A histidine with an arginine just before it marks the active-site cleft of alpha-ribazole phosphatase from Bacteroidota. This enzyme is the target, and the binder is a helical minibinder of 70 residues. Every structure and effect described here comes from a predictive model, and no binding was measured.

Target sequence: MEIHLIRHTAVENPENLCYGFAEMPLRENYVEDCKALDLGEEFDLVISSPSERCCLVGDHFKFDYTTDERLREMNFGSWEMKKWSEIPEKEINPWYQDFVNVKVPDGESLLDMEVRVSEFWKELTRRKDVSKVLIVTHGGVIRLIIRQILQFPLENLFHIQIDYGRKVIIRVSEDHVFIKGMNI

Starting binder: MSRARIKEKAEKILESYKDDDGDFKNKILYKIVKPFFPRLGIDFKENPDVLKSEKGLRALADLVFNEIFQ

Predicted structure:
Amino acid sequence: MEIHLIRHTAVENPENLCYGFAEMPLRENYVEDCKALDLGEEFDLVISSPSERCCLVGDHFKFDYTTDERLREMNFGSWEMKKWSEIPEKEINPWYQDFVNVKVPDGESLLDMEVRVSEFWKELTRRKDVSKVLIVTHGGVIRLIIRQILQFPLENLFHIQIDYGRKVIIRVSEDHVFIKGMNI
Amino acid sequence: MSRARIKEKAEKILESYKDDDGDFKNKILYKIVKPFFPRLGIDFKENPDVLKSEKGLRALADLVFNEIFQ
Repeated sequence: MEIHLIRHTAVENPENLCYGFAEMPLRENYVEDCKALDLGEEFDLVISSPSERCCLVGDHFKFDYTTDERLREMNFGSWEMKKWSEIPEKEINPWYQDFVNVKVPDGESLLDMEVRVSEFWKELTRRKDVSKVLIVTHGGVIRLIIRQILQFPLENLFHIQIDYGRKVIIRVSEDHVFIKGMNI
Repeated sequence: MSRARIKEKAEKILESYKDDDGDFKNKILYKIVKPFFPRLGIDFKENPDVLKSEKGLRALADLVFNEIFQ
């Protein structure tokens, strides 16, 4: 199985709002961003995050895709749509100290997010009926999938660079997995 | 596109806090931001202690978390 993981194209966030589950619009010229993507390959299966910013990419290419809730970006709970600078220090300071284990209020921890992403990844990689898969998702999800393969400490996710509109290509065979390309 | 914007935002943060005087007491925030110095346009060799302000480090960390989780 060859799996292409693509990060959605750029969003408009001039106020530096915190968001993950919340809907954020792609930037006005996102169609031109999509045209720059070389997705002329045929895929046996296309799965998208339900988030509009991911679905709009799938819609642009007219893919017959399904959605999976496990492909959503991190749930930032009560912090969603606040400026990062406006999040109470009492809430965010413990999270800065340990963003792996500390749950965002009404949201998830990075460990909680890893559980749902890992379940998706295990279910996908056990399939034998598909050979070429496209996944349209977010920066955090792609990093967690790479972590499933490379087994780095979760706090090291920020060492991985995946730009908007870029992809990771992973090959999975019976007992072998490798990253064929990163940020391409 | 996004690379040029993140460098511009980081430059404004650095300018806003350039006169703050402190130390890197919050080593966790520094550890989060340091790998992103090239993308933020921060030259570690010329400015190894570019921010001594905890508020400045938090603002840069916010840009990093946006980059990771967006």

The binder's fourth helix runs past target W84 and Y96, and its C-terminal tail enters the cleft near that arginine and histidine, R7 and H8. Its second helix lies along target Y96, F99, F158 and H159. Each variant is built on the best design so far and compared with it.

The first variant carries L29→M in the second helix, where the leucine rests against target Y96. Predicted binding is essentially unchanged. Methionine makes the same contact, suggesting that either nonpolar side chain suits this ring. The leucine stays.

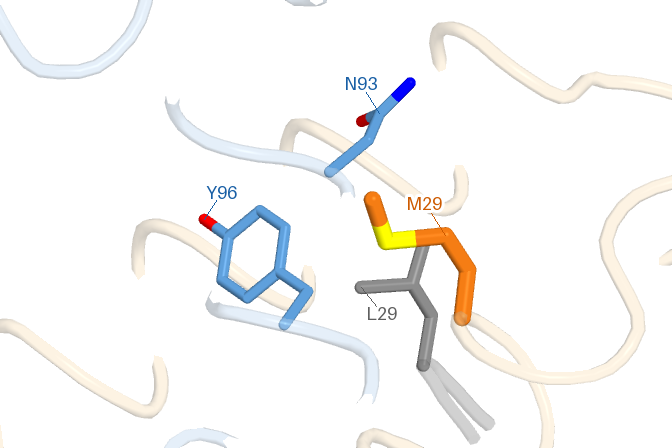
L29→M beside target N93 and Y96, with the old side chain in gray, the new one in orange and target residues in blue. In every panel, a dashed line is a polar contact in that particular model; some don't hold up in repeat predictions, and the text doesn't count them.

The next variant combines I32→V and D62→S. In the second helix, I32 touches target F99; in the fourth, D62 lies against target W84 and hydrogen-bonds to Y96. The pair is predicted to strengthen binding. Valine still reaches F99, while serine stays against W84 and now bonds to target N16. A neutral group may be easier than a carboxylate to bury beside tryptophan, although the two effects cannot be separated. Both mutations are carried forward.

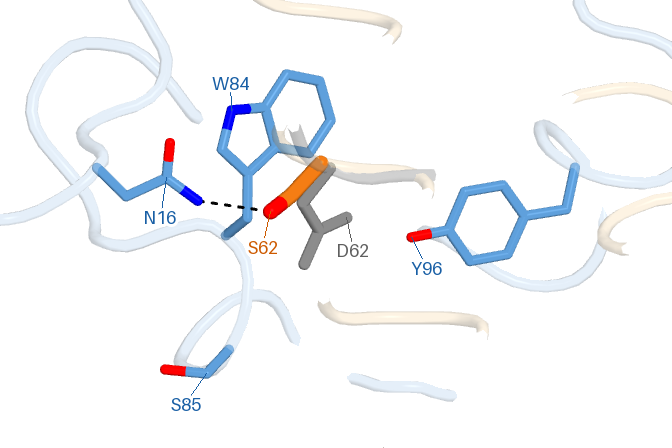
D62→S among target N16, W84, S85 and Y96.

F69→S alters the tail, where the phenylalanine occupies a pocket formed by target E73, M74, F76, L110 and G140. This is predicted to impair binding severely, and the model can no longer place the binder reliably. A small polar side chain presumably leaves this largely nonpolar pocket empty. F69 is retained.

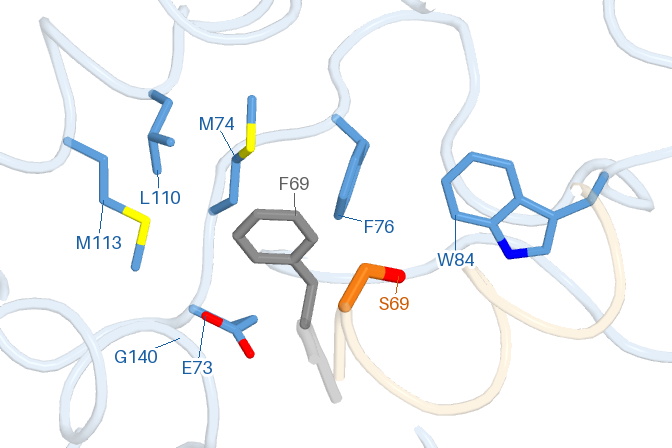
F69→S in the pocket around target E73, M74, F76 and L110.

F36→M and Q70→N are made together. F36, in the second helix, contacts target F158. The terminal Q70 lies against and bonds to target Y19, and its backbone bonds to R7, E73 and G139. Predicted binding is about the same. Methionine only grazes F158, whereas asparagine keeps those backbone bonds and adds bonds to target H8 and R53. Gains and losses may cancel, and neither mutation is kept.

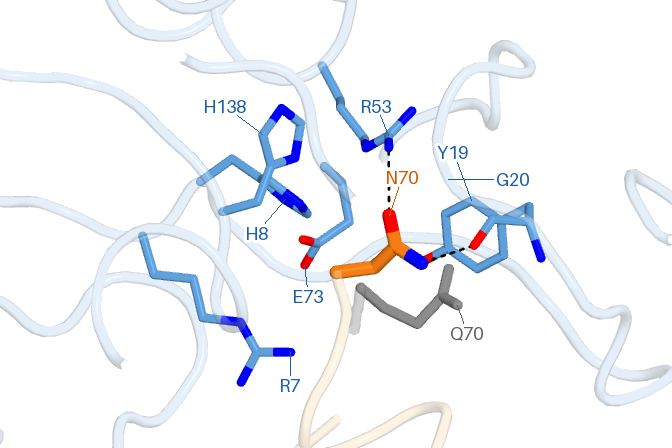
Q70→N near target R7, H8, Y19, R53 and E73.

F69→Y adds a hydroxyl to the ring that sits among target M74, F76 and L110. The mutation is computed to be roughly neutral. Tyrosine keeps the pocket contacts apart from G140. Taken with the serine result, this suggests that the pocket needs a large ring and gains little from a hydroxyl. Phenylalanine remains.

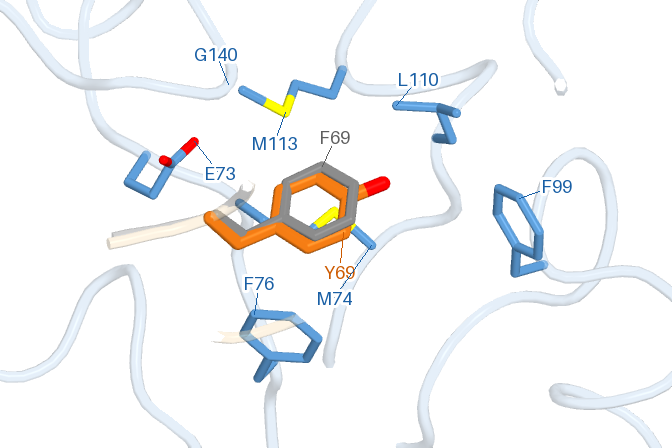
F69→Y beside target E73, M74, F76 and L110.

Q70→S shortens the terminal side chain, which as glutamine bonds to target Y19. The change is computed to be favorable. Serine gives up the bonds to Y19 but still touches its ring, preserves the backbone bonds, and hydrogen-bonds to target R7 and Y164. Its short reach probably puts the hydroxyl where both partners can use it. S70 joins the best design so far.

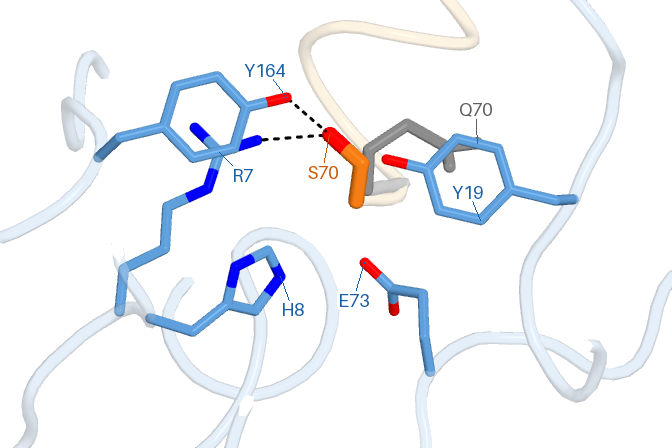
Q70→S among target R7, Y19, E73 and Y164.

F65→W and E67→K both fall in the fourth helix. F65 nestles among target W84, W95, Y96 and F99, while E67 forms a salt bridge with target R7 and lies near the like-charged D163. Predicted binding is sharply reduced. Tryptophan keeps the aromatic contacts and adds a bond to Y96, but lysine loses the salt bridge and brings positive charge near target R7 and R143. Charge reversal is a plausible cause, though crowding by the larger ring could contribute. Both are discarded.

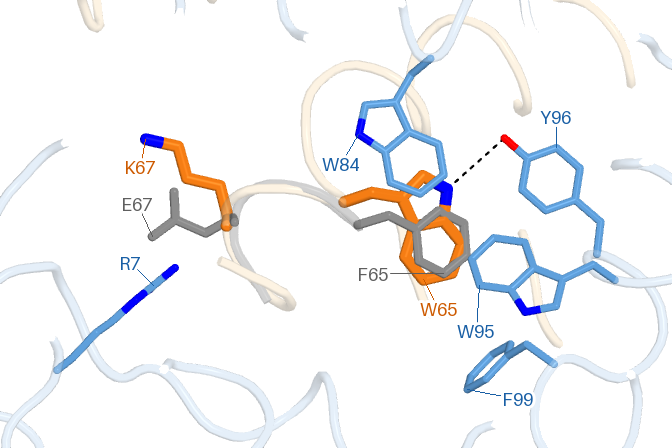
F65→W and E67→K with target R7, W84, W95, Y96 and F99.

Another variant introduces I28→Y, P35→L and L63→T. In the second helix, I28 now contacts target Q97 and F99, and P35 contacts F158 and H159. L63, in the fourth helix, just brushes target N16. The set is predicted to weaken binding. Tyrosine loses F99, leucine loses F158, and threonine has no consistent partner. Poorer packing against the two phenylalanines may be responsible, but no single mutation can be blamed, and none is kept.

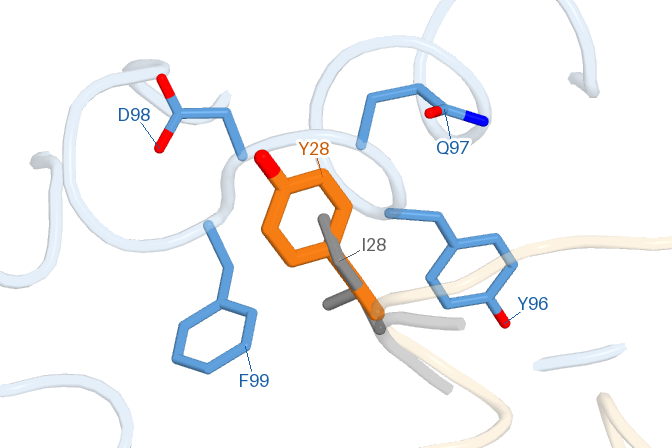
I28→Y near target Y96, Q97, D98 and F99.

R5→E, K31→R and P35→T are then combined. R5, in the first helix, forms a salt bridge with target E12; K31, in the second, has no regular partner; and P35 meets target F158 and H159. Together they are predicted to stabilize the complex. Glutamate gives up the salt bridge and only skims target R27. Arginine lies against F158 and bonds to target N156 and H159, while threonine preserves the proline's contacts. The arginine's reach offers a likely explanation, although its effect is not isolated. All three are carried forward.

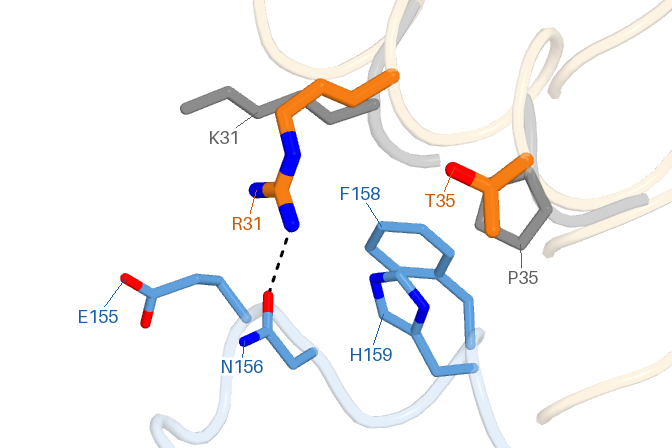
P35→T and K31→R beside target N156, F158 and H159.

F65→P replaces the ring held among target W84, W95, Y96 and F99. The mutation is computed to be highly unfavorable, and no reliable bound arrangement emerges. Proline cannot fill the space of an aromatic ring and lacks the amide hydrogen that a helix uses, so both packing and local structure probably suffer. F65 stays.

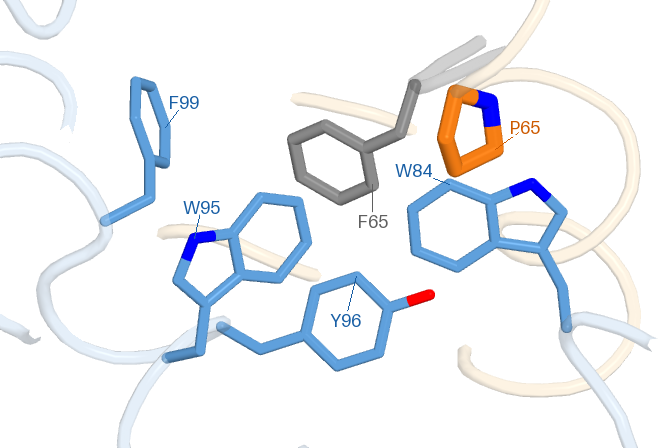
F65→P within the cluster of target W84, W95, Y96 and F99.

I28→L rearranges the side chain that touches target Q97 and F99 without changing its size. Predicted binding is reduced. Leucine keeps F99 but loses Q97, the reverse of the earlier tyrosine. Isoleucine's branching appears to fit this surface better than either, and it is retained.

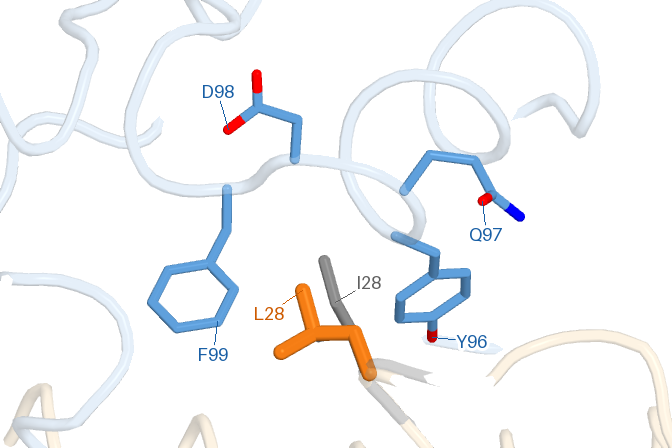
I28→L near target Y96, Q97, D98 and F99.

The following variant pairs R39→T with S70→G. R39, in the second helix, now makes only glancing contact with target F158 through Q161, whereas S70 bonds to target R7 and Y164 and touches Y19. The pair is predicted to weaken binding greatly. Threonine skims Q161, and glycine keeps the backbone bonds but loses all that the serine side chain supplied. That loss, with a more flexible tail, is the likelier cause, though R39→T may contribute. Neither is kept.

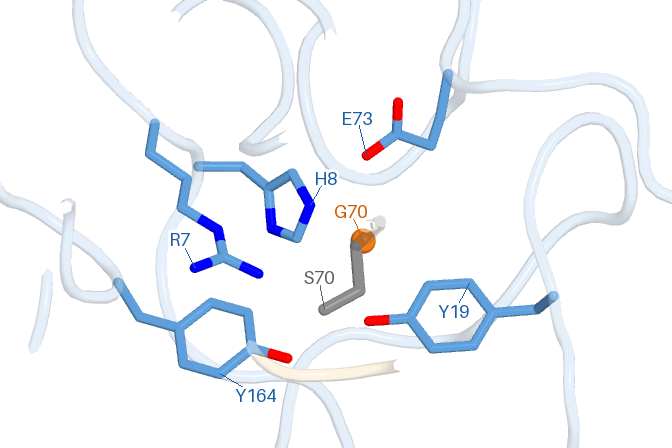
S70→G among target R7, Y19, E73 and Y164.

S70→P changes only the terminal residue, whose hydroxyl bonds to target R7 and Y164. This is predicted to destabilize the complex markedly. Proline still touches target Y19, but it loses the hydroxyl's bonds and the backbone bond to E73. Since glutamine and asparagine are tolerated here, the cleft seems to prefer a polar side chain on an unconstrained backbone. Serine remains.

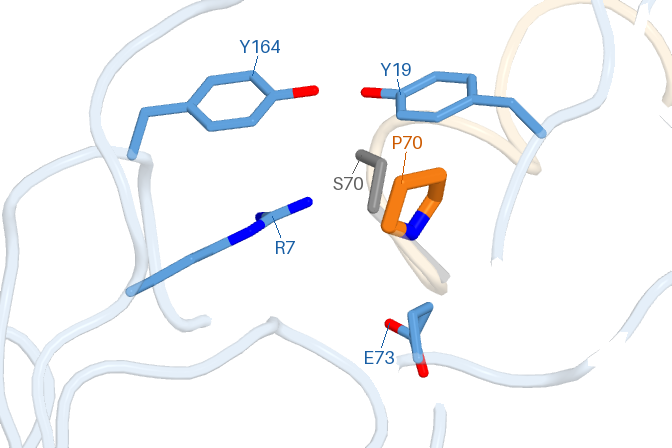
S70→P beside target R7, Y19, E73 and Y164.

R3→E, V32→K and I68→L are spread over three helices. R3 forms a salt bridge with target D163, and V32 now touches target F158. I68 contacts target R143 and F158, with backbone bonds to G140 and R143. Predicted binding is greatly reduced. Leucine keeps the isoleucine's contacts and adds target L157, but glutamate loses the salt bridge and lysine lies against F99 and F158. An acid near D163 and a charge in a nonpolar patch are both plausible liabilities, and an effect of leucine cannot be excluded. The variant is set aside.

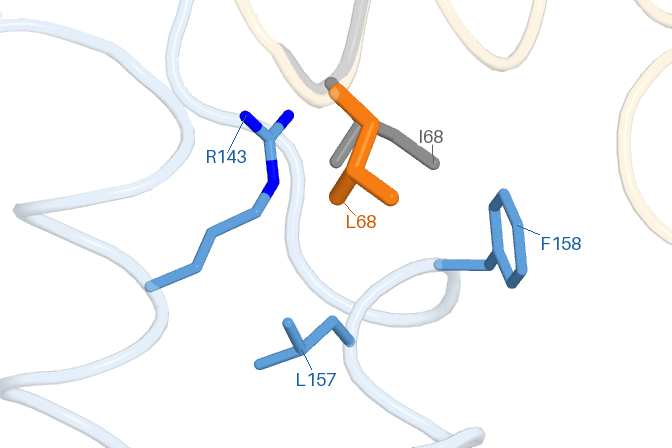
I68→L near target R143, L157 and F158.

E5→A, N26→A and L63→E come next. E5 and L63 lightly touch target R27 and N16, respectively, and N26, in the loop before the second helix, bonds to the backbone of target Y96. The combination is predicted to impair binding substantially. None of the new residues has a lasting target contact, and the salt bridge from binder R3 to target D163 disappears. Losing the loop's hydrogen bond may matter, but the contacts do not single out a cause. None is carried forward.

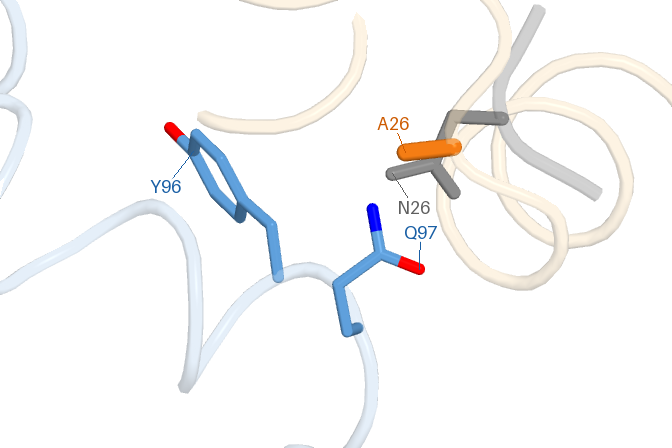
N26→A beside target Y96 and Q97.

L63→P alters a fourth-helix residue that only brushes target N16. The change is computed to be strongly unfavorable. Proline brushes N16 too, so direct contact does not explain the result. More likely it distorts the helix that presents binder F65 and the tail. L63 stays.

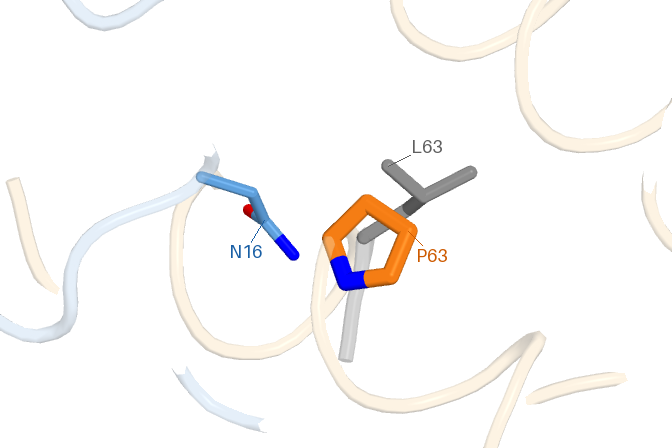
L63→P next to target N16.

N26→S shortens the loop residue that bonds to the backbone of target Y96. The mutation is predicted to improve binding. Serine preserves that bond, and binder F24 now settles against target N93, Y96 and Q97. The shorter side chain may draw the loop closer, bringing a neighbor into the interface. The mutation is kept.

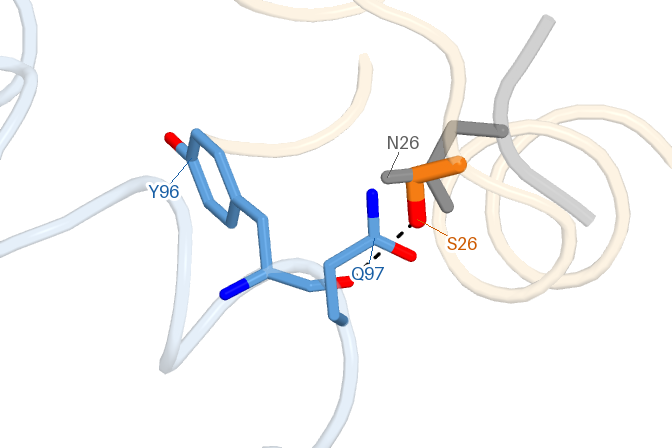
N26→S beside target Y96 and Q97.

This variant is the best overall, with predicted binding greatly improved over the start and a confidently modelled interface. It carries R5→E, N26→S, K31→R, I32→V, P35→T, D62→S and Q70→S.

Final binder: MSRAEIKEKAEKILESYKDDDGDFKSKILYRVVKTFFPRLGIDFKENPDVLKSEKGLRALASLVFNEIFS

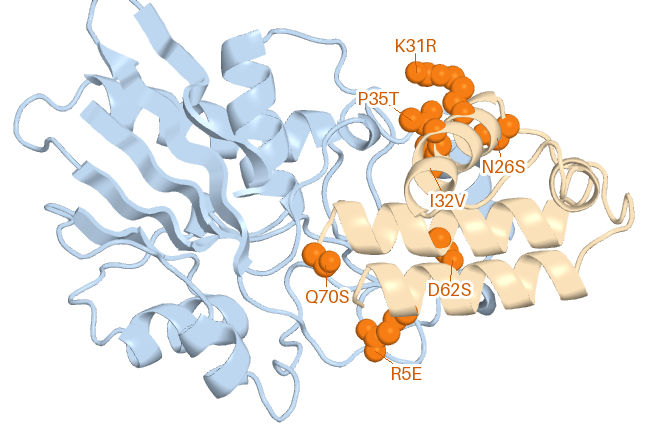
The whole final complex, with the target in pale blue, the binder in pale orange and side chains that differ from the start as orange spheres.

For this target, the predictions favor a binder anchored by aromatic rings: phenylalanine at position 65 among target W84, W95, Y96 and F99, and phenylalanine or tyrosine at 69 beside target M74, F76 and L110. They favor serine at 70, bonding to target R7 and Y164, and at 26, bonding to the backbone of target Y96. Position 28 prefers isoleucine, while 29 accepts leucine or methionine. On the weaker evidence of combined mutations, they also favor serine at 62, a patch of R31, V32 and T35 against target F158, and salt bridges from binder E67 to target R7 and binder R3 to target D163. They disfavor emptying the pocket at 69, removing the polar side chain at 70, placing proline at 63, 65 or 70 and, less certainly, reversing the charges at 3 and 67.